# Fitting a nanobody to a ubiquitin-like protein

An oily patch edged with charges poses a chemical problem: a binder has to cover the greasy side chains without stranding the polar groups beside them. This site on a ubiquitin-like protein is such a surface, with phenylalanine, valine and methionine on helices, and aspartate and lysine in nearby loops.

The target sequence: MITAKTSSGFEIELDENIFRKDTELTEAMVFLDTDASGKCLFTAINHLLGPEGKKRLYEHLRTPEGTVALDDLAKAFGELVSCIKDGKNSASSPT

The starting nanobody, 119 residues long: QVQLVESGGGLVQPGGSLRLSCAASGFELSDYWLYWVRQAPGKGPEWLSHMEPDDDDIKYTDSVKGRFTISRDNAKNTLYLQMNSLKPDDTAVYYCVAVDLENVFKSYWGQGTQVTVSS

The predicted pose of the binder on its target:
Amino acid sequence: MITAKTSSGFEIELDENIFRKDTELTEAMVFLDTDASGKCLFTAINHLLGPEGKKRLYEHLRTPEGTVALDDLAKAFGELVSCIKDGKNSASSPT
Amino acid sequence: QVQLVESGGGLVQPGGSLRLSCAASGFELSDYWLYWVRQAPGKGPEWLSHMEPDDDDIKYTDSVKGRFTISRDNAKNTLYLQMNSLKPDDTAVYYCVAVDLENVFKSYWGQGTQVTVSS
């Protein structure tokens, strides 16, 4: 388990071996760029975080108007994945 | 600038072997998550295998496990898929894909290479 933290301040414990264990996660991830429907992103989030982790992320990102922006969700997911790959804080990823 | 080019496809008999190559230019494969994906006629794309940048995590879909081997040559900046014991069901266009570790929504796809398994 590693501690993953997004630039928005969301923090969660993740299984650093999840990519070795969950092929549906890695399958969804190859299509994130090309899937216009957004289904692959939601599938990847469900597999990375599980139902409780997803719930926490949604409540963390929810605006005062009660919505969760797709761009905020995508950004958070990408940052969480980077934390697993680096084994450290990915909130300051270089470009 | 950034480009992936697949080669090595062709017509092969059932039980035969092919080795696909994917040459990268404009970036180093060692910085990217690398995948092989195929698309059979009339079907959606199917993930086959992936490789992390440091070769520590290699995965295969069940239908190719034990028959296909992903590998890379960093000196040639080239990804490979060795395909053995080919079956007619393996007939598809094969793509290599590189996913940016710093932005998983930024992926690079080759144009694909046709593999046809038929007697």

Residues are numbered sequentially along each chain, not by an antibody scheme. All structures and outcomes here were computed, not measured. Each design was built on the best so far, the incumbent, and compared with it.

## Aspartate in place of Trp33, glycine in place of Asp55

In the nanobody's CDR1, Trp33 lay against target Phe19 and Met29, while Asp55 in CDR2 had no lasting contact. Predicted binding was unchanged by the pair, and neither was kept. The new aspartate formed a salt bridge with target Lys85, perhaps offsetting the lost ring, and the glycine stayed unengaged.

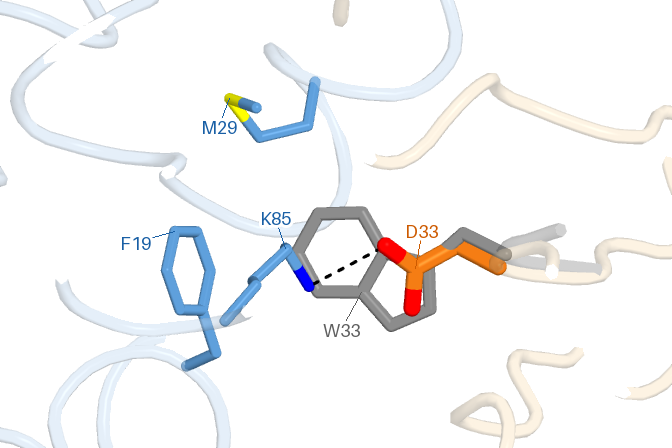
Aspartate in place of Trp33 near target Phe19, Met29 and Lys85, with the old side chain gray, the new one orange and target residues blue. Only one of the repeated predictions is pictured each time, with dashes for its possible hydrogen bonds; some don't hold up in repeat predictions, and the text doesn't count them.

## Serine in place of Asp57

Asp57 in CDR2 rested against target Arg20. The modelled interaction held level, so the incumbent stayed. Serine made the same contact, suggesting that the negative charge contributed little.

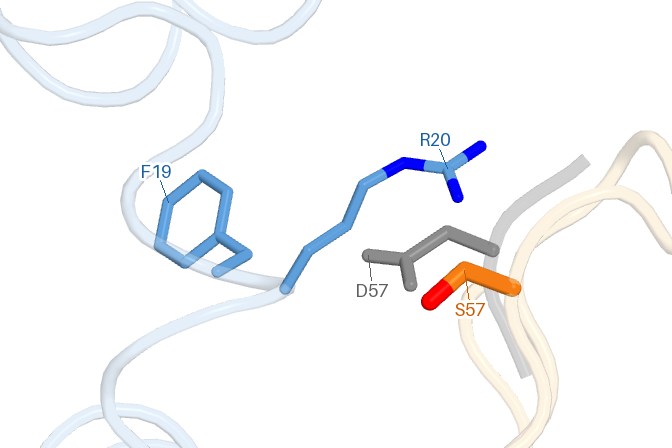
Serine in place of Asp57, with target Phe19 and Arg20.

## Phenylalanine in place of Tyr35

Tyr35 in CDR1 covered target Val30. Removing its hydroxyl made no real difference to predicted binding, and tyrosine was retained. Phenylalanine touched both Val30 and Thr26, so the ring was probably the useful part.

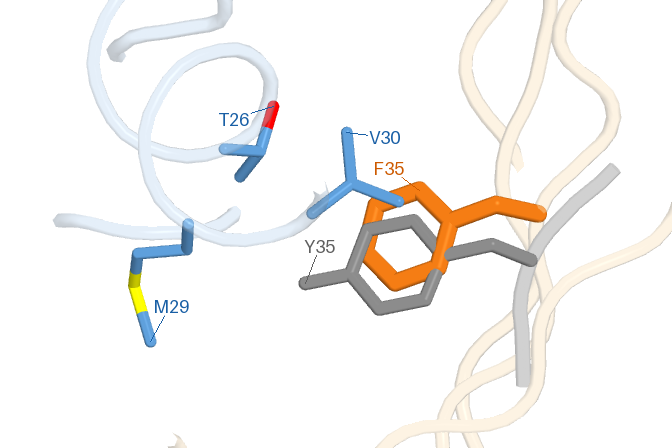
Phenylalanine in place of Tyr35, with target Thr26, Met29 and Val30.

## Tryptophan in place of Lys59, phenylalanine in place of Glu102

Lys59 in CDR2 hydrogen-bonded to the backbone of target Arg20, and Glu102 in CDR3 grazed target Ser82. This design was predicted to bind worse and was dropped. It could not be placed reliably on the target, and either bulky ring might have been responsible.

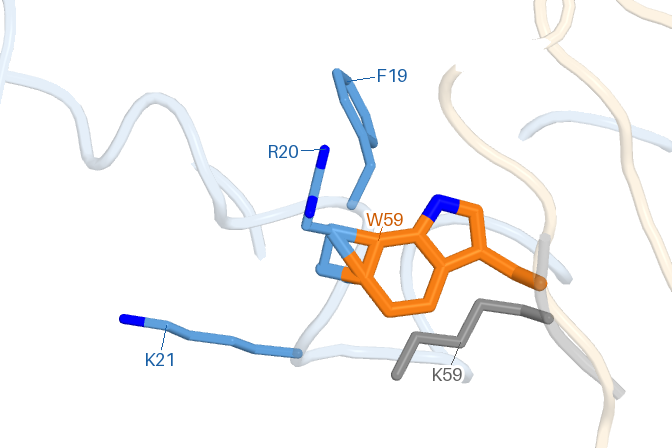
Tryptophan in place of Lys59, with target Phe19, Arg20 and Lys21.

## Glycine in place of Val97

Val97, at the base of CDR3, sat against target Val30. The modelled interaction got weaker, so valine stayed. No dependable complex emerged, but glycine would plausibly remove hydrophobic contact and loosen the loop's foundation.

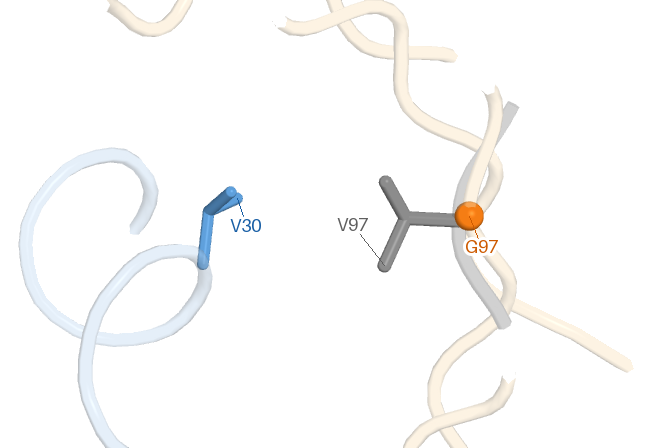
Glycine in place of Val97, with target Val30.

## Proline in place of Glu102, arginine in place of Ser107

Glu102 only brushed target Ser82, whereas Ser107, also in CDR3, hydrogen-bonded to target Asp33 through both backbone and side chain. Predicted binding worsened, and both substitutions were discarded. With the binding arrangement uncertain, proline's rigidity and arginine's length were equally plausible causes.

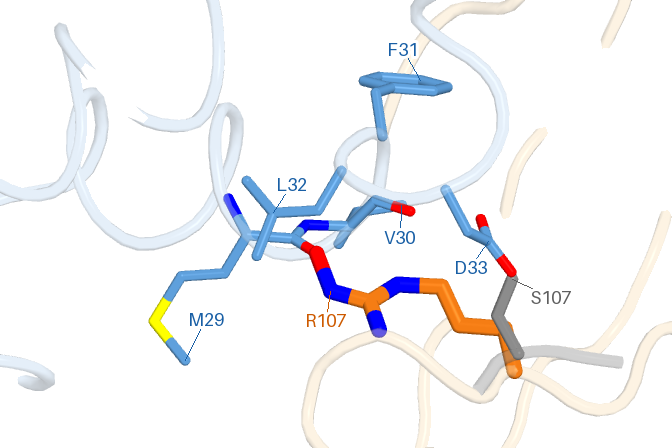
Arginine in place of Ser107, with target Met29, Val30, Phe31, Leu32 and Asp33.

## Tyrosine in place of Leu101

Leu101 in CDR3 leaned on target Lys85. The design was predicted to bind about as well as the incumbent, which remained. Tyrosine met the same lysine, its extra bulk apparently finding nothing more to grip.

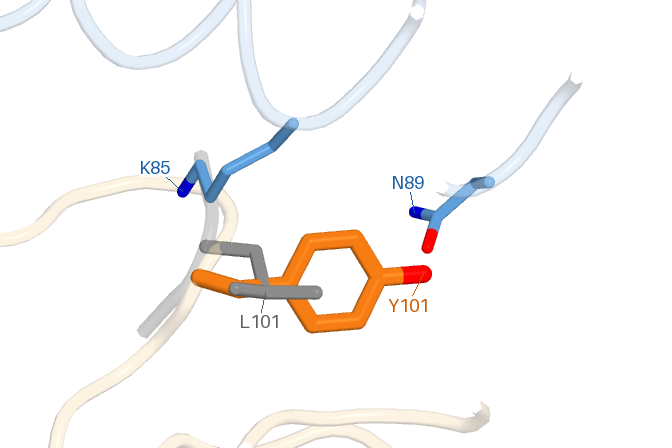
Tyrosine in place of Leu101, with target Lys85 and Asn89.

## Phenylalanine in place of Val104

Val104 in CDR3 nestled among target Leu32, Phe77 and Val81. The larger residue weakened the modelled interaction and was not kept. Its position was unresolved, though a ring may simply be too big for this hydrophobic recess.

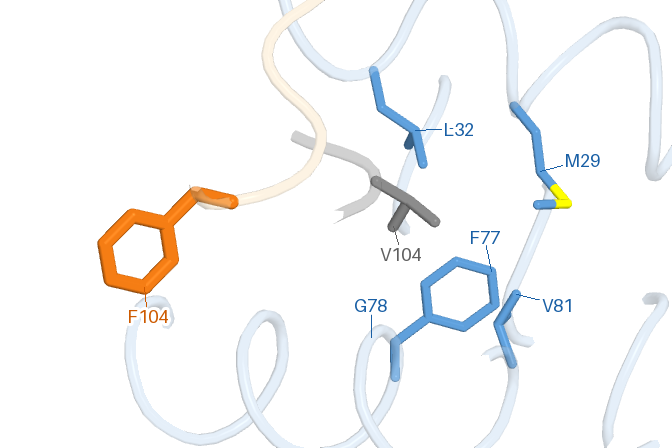
Phenylalanine in place of Val104, laid onto the earlier design's pose, with target Leu32, Phe77 and Val81.

## Glutamate in place of Asp57, valine in place of Ser107

Asp57 touched target Arg20, and Ser107 hydrogen-bonded to target Asp33. The pair was predicted to bind worse and was set aside. There was no trustworthy structure to inspect. Valine cannot supply serine's side-chain hydrogen bond, but its effect could not be separated from glutamate's.

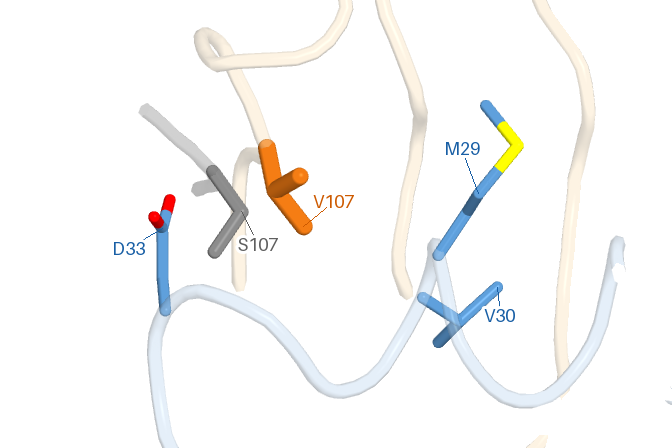
Valine in place of Ser107, with target Met29, Val30 and Asp33.

## Glutamine in place of Glu52, asparagine in place of Ser107

Glu52 in CDR2 skimmed target Phe19, while Ser107 held target Asp33. The modelled interaction got stronger, and this design became the incumbent.

Gln52 hydrogen-bonded to the backbone of target Phe19 and lay against Arg20. Asn107 preserved the bonds to target Asp33 and added one to the Val30 backbone, while the nanobody's Trp109 also bonded to Asp33. Both new amides can donate hydrogen bonds, so either could have helped.

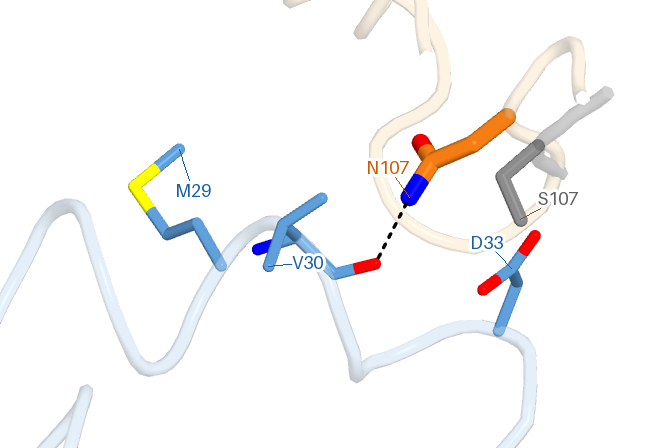
Asparagine in place of Ser107, with target Met29, Val30 and Asp33.

## Aspartate in place of Glu102

In the new incumbent, Glu102 lay against target Lys85, close to the like charge of Asp86. The shorter acid was predicted to bind better and was carried forward. Asp102 remained near Asp86 but gained a hydrogen bond to target Ser82 and a salt bridge with Lys85. Losing a methylene seemingly positioned the carboxylate better.

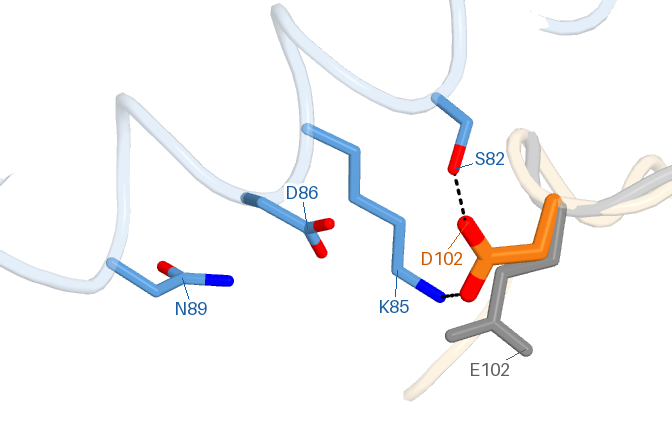
Aspartate in place of Glu102, with target Ser82, Lys85, Asp86 and Asn89.

## Glutamate in place of Gln52

Gln52 now hydrogen-bonded to target Lys88. Restoring the original residue left predicted binding much the same, and glutamine stayed. Glutamate formed salt bridges with target Arg20 and Lys88 to no net benefit, hinting that Asn107 had supplied the earlier paired gain.

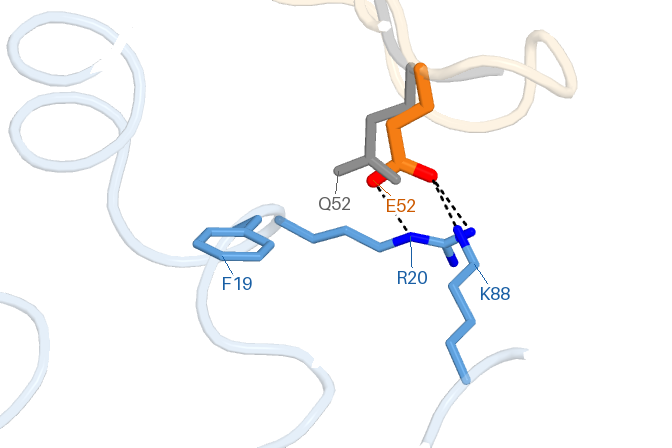
Glutamate in place of Gln52, with target Phe19, Arg20 and Lys88.

## Glycine in place of Lys106

Lys106 in CDR3 made only glancing contact with target Asp33. The modelled interaction neither strengthened nor weakened, and the incumbent stood. Glycine was just as peripheral, so the lysine had probably added little.

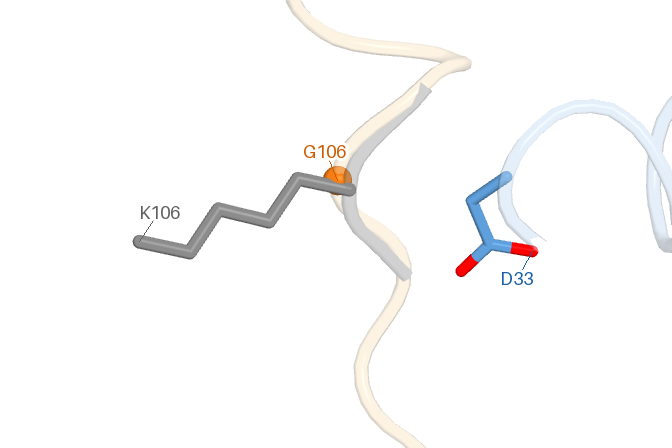
Glycine in place of Lys106, with target Asp33.

## Aspartate in place of Asn107

Asn107 hydrogen-bonded to target Asp33 and the Val30 backbone. Despite the similar shape, this design was predicted to bind far worse and was rejected. Those bonds vanished, as did the one from the nanobody's Trp109. A donor had become a negative charge beside target Asp33, which likely repelled it.

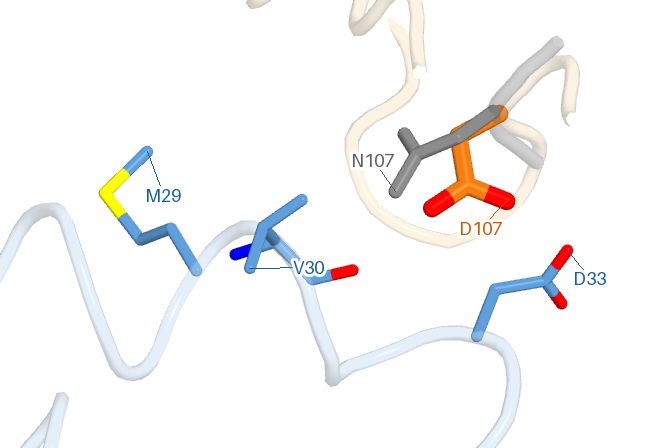
Aspartate in place of Asn107, with target Met29, Val30 and Asp33.

## Methionine in place of Val99

Val99 in CDR3 contacted target Val30. With methionine, the modelled interaction got far stronger, making this the incumbent.

Met99 reached target Met29 instead, and the surrounding contacts shifted. CDR3 let go of target Lys85, while in CDR1, Ser30 and Asp31 hydrogen-bonded to target Asn89 and Trp33 to the Gly87 backbone. The longer, flexible side chain may have favored a closer fit against that target loop.

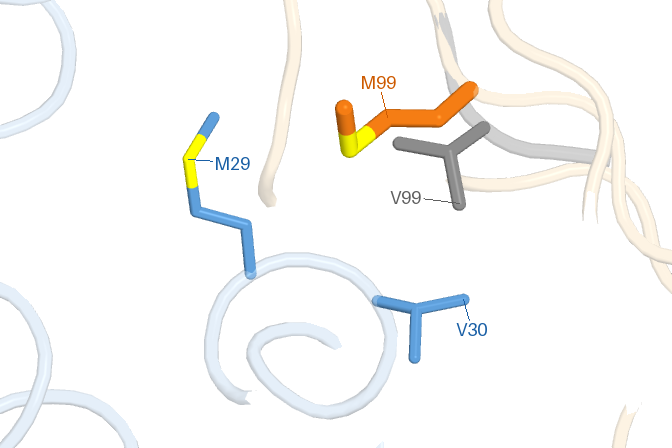
Methionine in place of Val99, with target Met29 and Val30.

## Valine in place of Met99, serine in place of Asp102

Met99 touched target Met29, and Asp102 now paired with target Ser82 and Lys88. Predicted binding fell sharply, so neither substitution survived. Val99 returned to target Val30, Ser102 hydrogen-bonded to Lys85, and CDR1 lost its bonds to target Gly87 and Asn89. That fitted an undoing of methionine's benefit, though the missing acid may also have mattered.

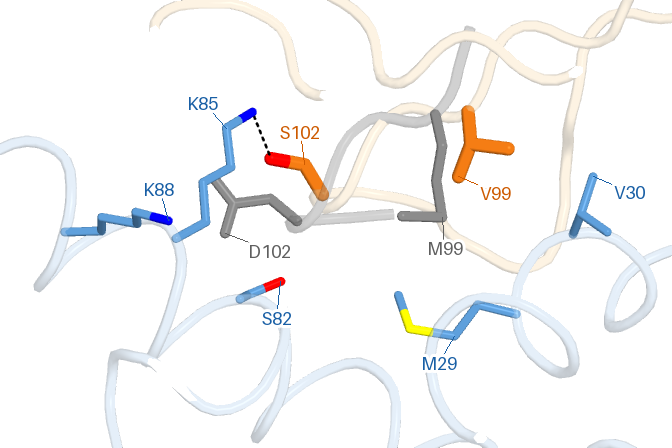
Valine in place of Met99 and serine in place of Asp102, with target Met29, Val30, Ser82, Lys85 and Lys88.

## Aspartate in place of Trp33

By now Trp33 lay against target Phe19, Thr26 and Gly87, hydrogen-bonding to the last one's backbone. The design was predicted to bind far worse, and tryptophan stayed. Aspartate found no steady partner, and CDR1 released target Asn89. This substitution had been tolerated earlier alongside Gly55, so the ring had apparently gained importance as the interface changed.

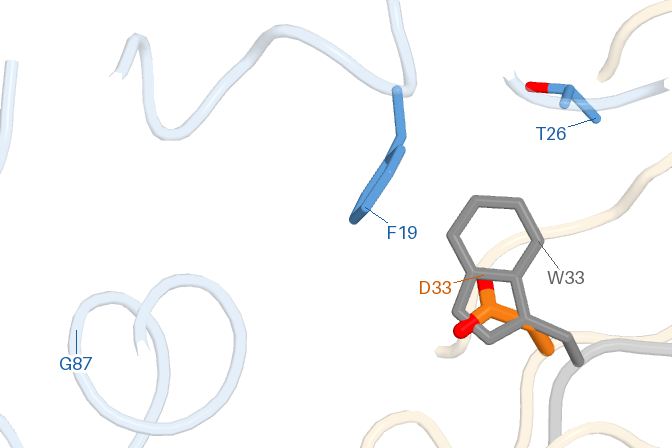
Aspartate in place of Trp33, with target Phe19, Thr26 and Gly87.

## Alanine in place of Leu101

Leu101 had settled among target Phe19, Val81, Gly87 and Lys88. Trimming it made the modelled interaction much weaker, and leucine was kept. Alanine touched only target Lys85, and CDR1's bonds to Gly87 and Asn89 disappeared. Leucine's bulk probably helped brace that target loop.

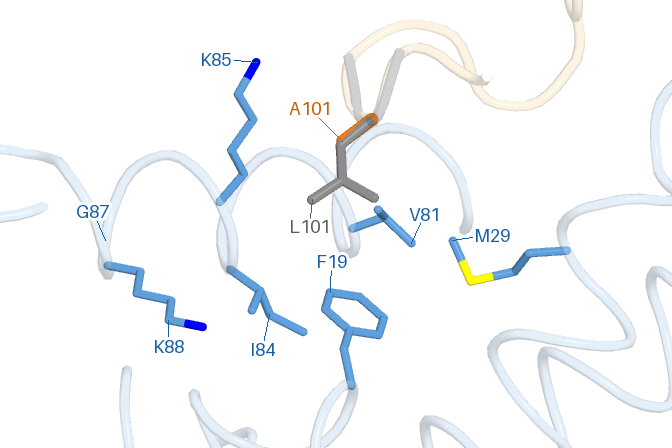
Alanine in place of Leu101, with target Phe19, Val81, Lys85, Gly87 and Lys88.

## Alanine in place of Asn107

Asn107 still bonded to target Asp33 and the Val30 backbone. Alanine brought a large drop in predicted binding and was not adopted. It scarcely reached Asp33, and CDR1 again lost target Gly87 and Asn89. No repulsive charge was introduced, suggesting that the amide's hydrogen bonds were valuable in themselves.

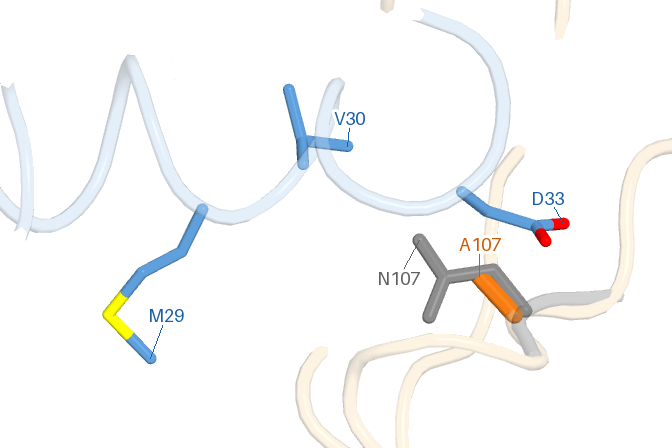
Alanine in place of Asn107, with target Met29, Val30 and Asp33.

## What this target wants from a binder

The best design carried Gln52, Met99, Asp102 and Asn107. It had a confidently modelled interface and was predicted to bind far better than the starting nanobody.

Its sequence: QVQLVESGGGLVQPGGSLRLSCAASGFELSDYWLYWVRQAPGKGPEWLSHMQPDDDDIKYTDSVKGRFTISRDNAKNTLYLQMNSLKPDDTAVYYCVAMDLDNVFKNYWGQGTQVTVSS

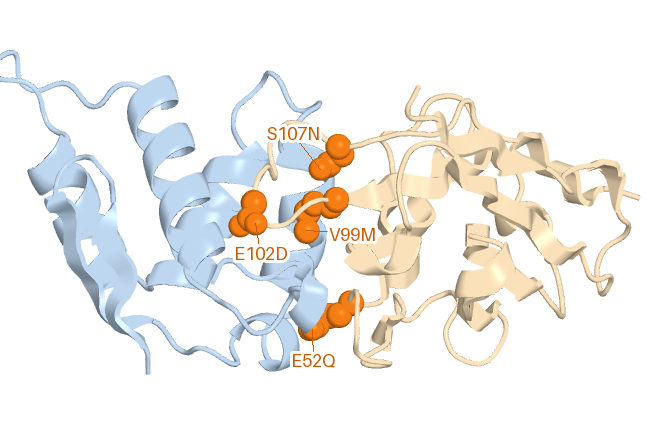
The final complex, with the target pale blue, the nanobody pale orange and side chains that differ from the start as orange spheres.

The predictions favored hydrophobic cover for the target's helices. On the nanobody, that meant methionine at 99 reaching target Met29, tryptophan at 33 and leucine at 101 against Phe19 and Gly87, and compact valines at 97 and 104. Phe105 covered target Leu32, Leu41 and Ala74, and framework residues Val37, Pro45, Trp47 and Trp109 surrounded target Phe31, though none of these was varied.

Among polar positions, the predictions favored asparagine at 107, donating hydrogen bonds to target Asp33 and the Val30 backbone, and a short acid at 102 near target Ser82 and Lys88. Positions 35, 52, 57 and 106 tolerated the single substitutions tried. Predicted binding argued against an acid or alanine at 107, a ring at 104, glycine at 97 and, once Met99 was present, small side chains at 33 or 101.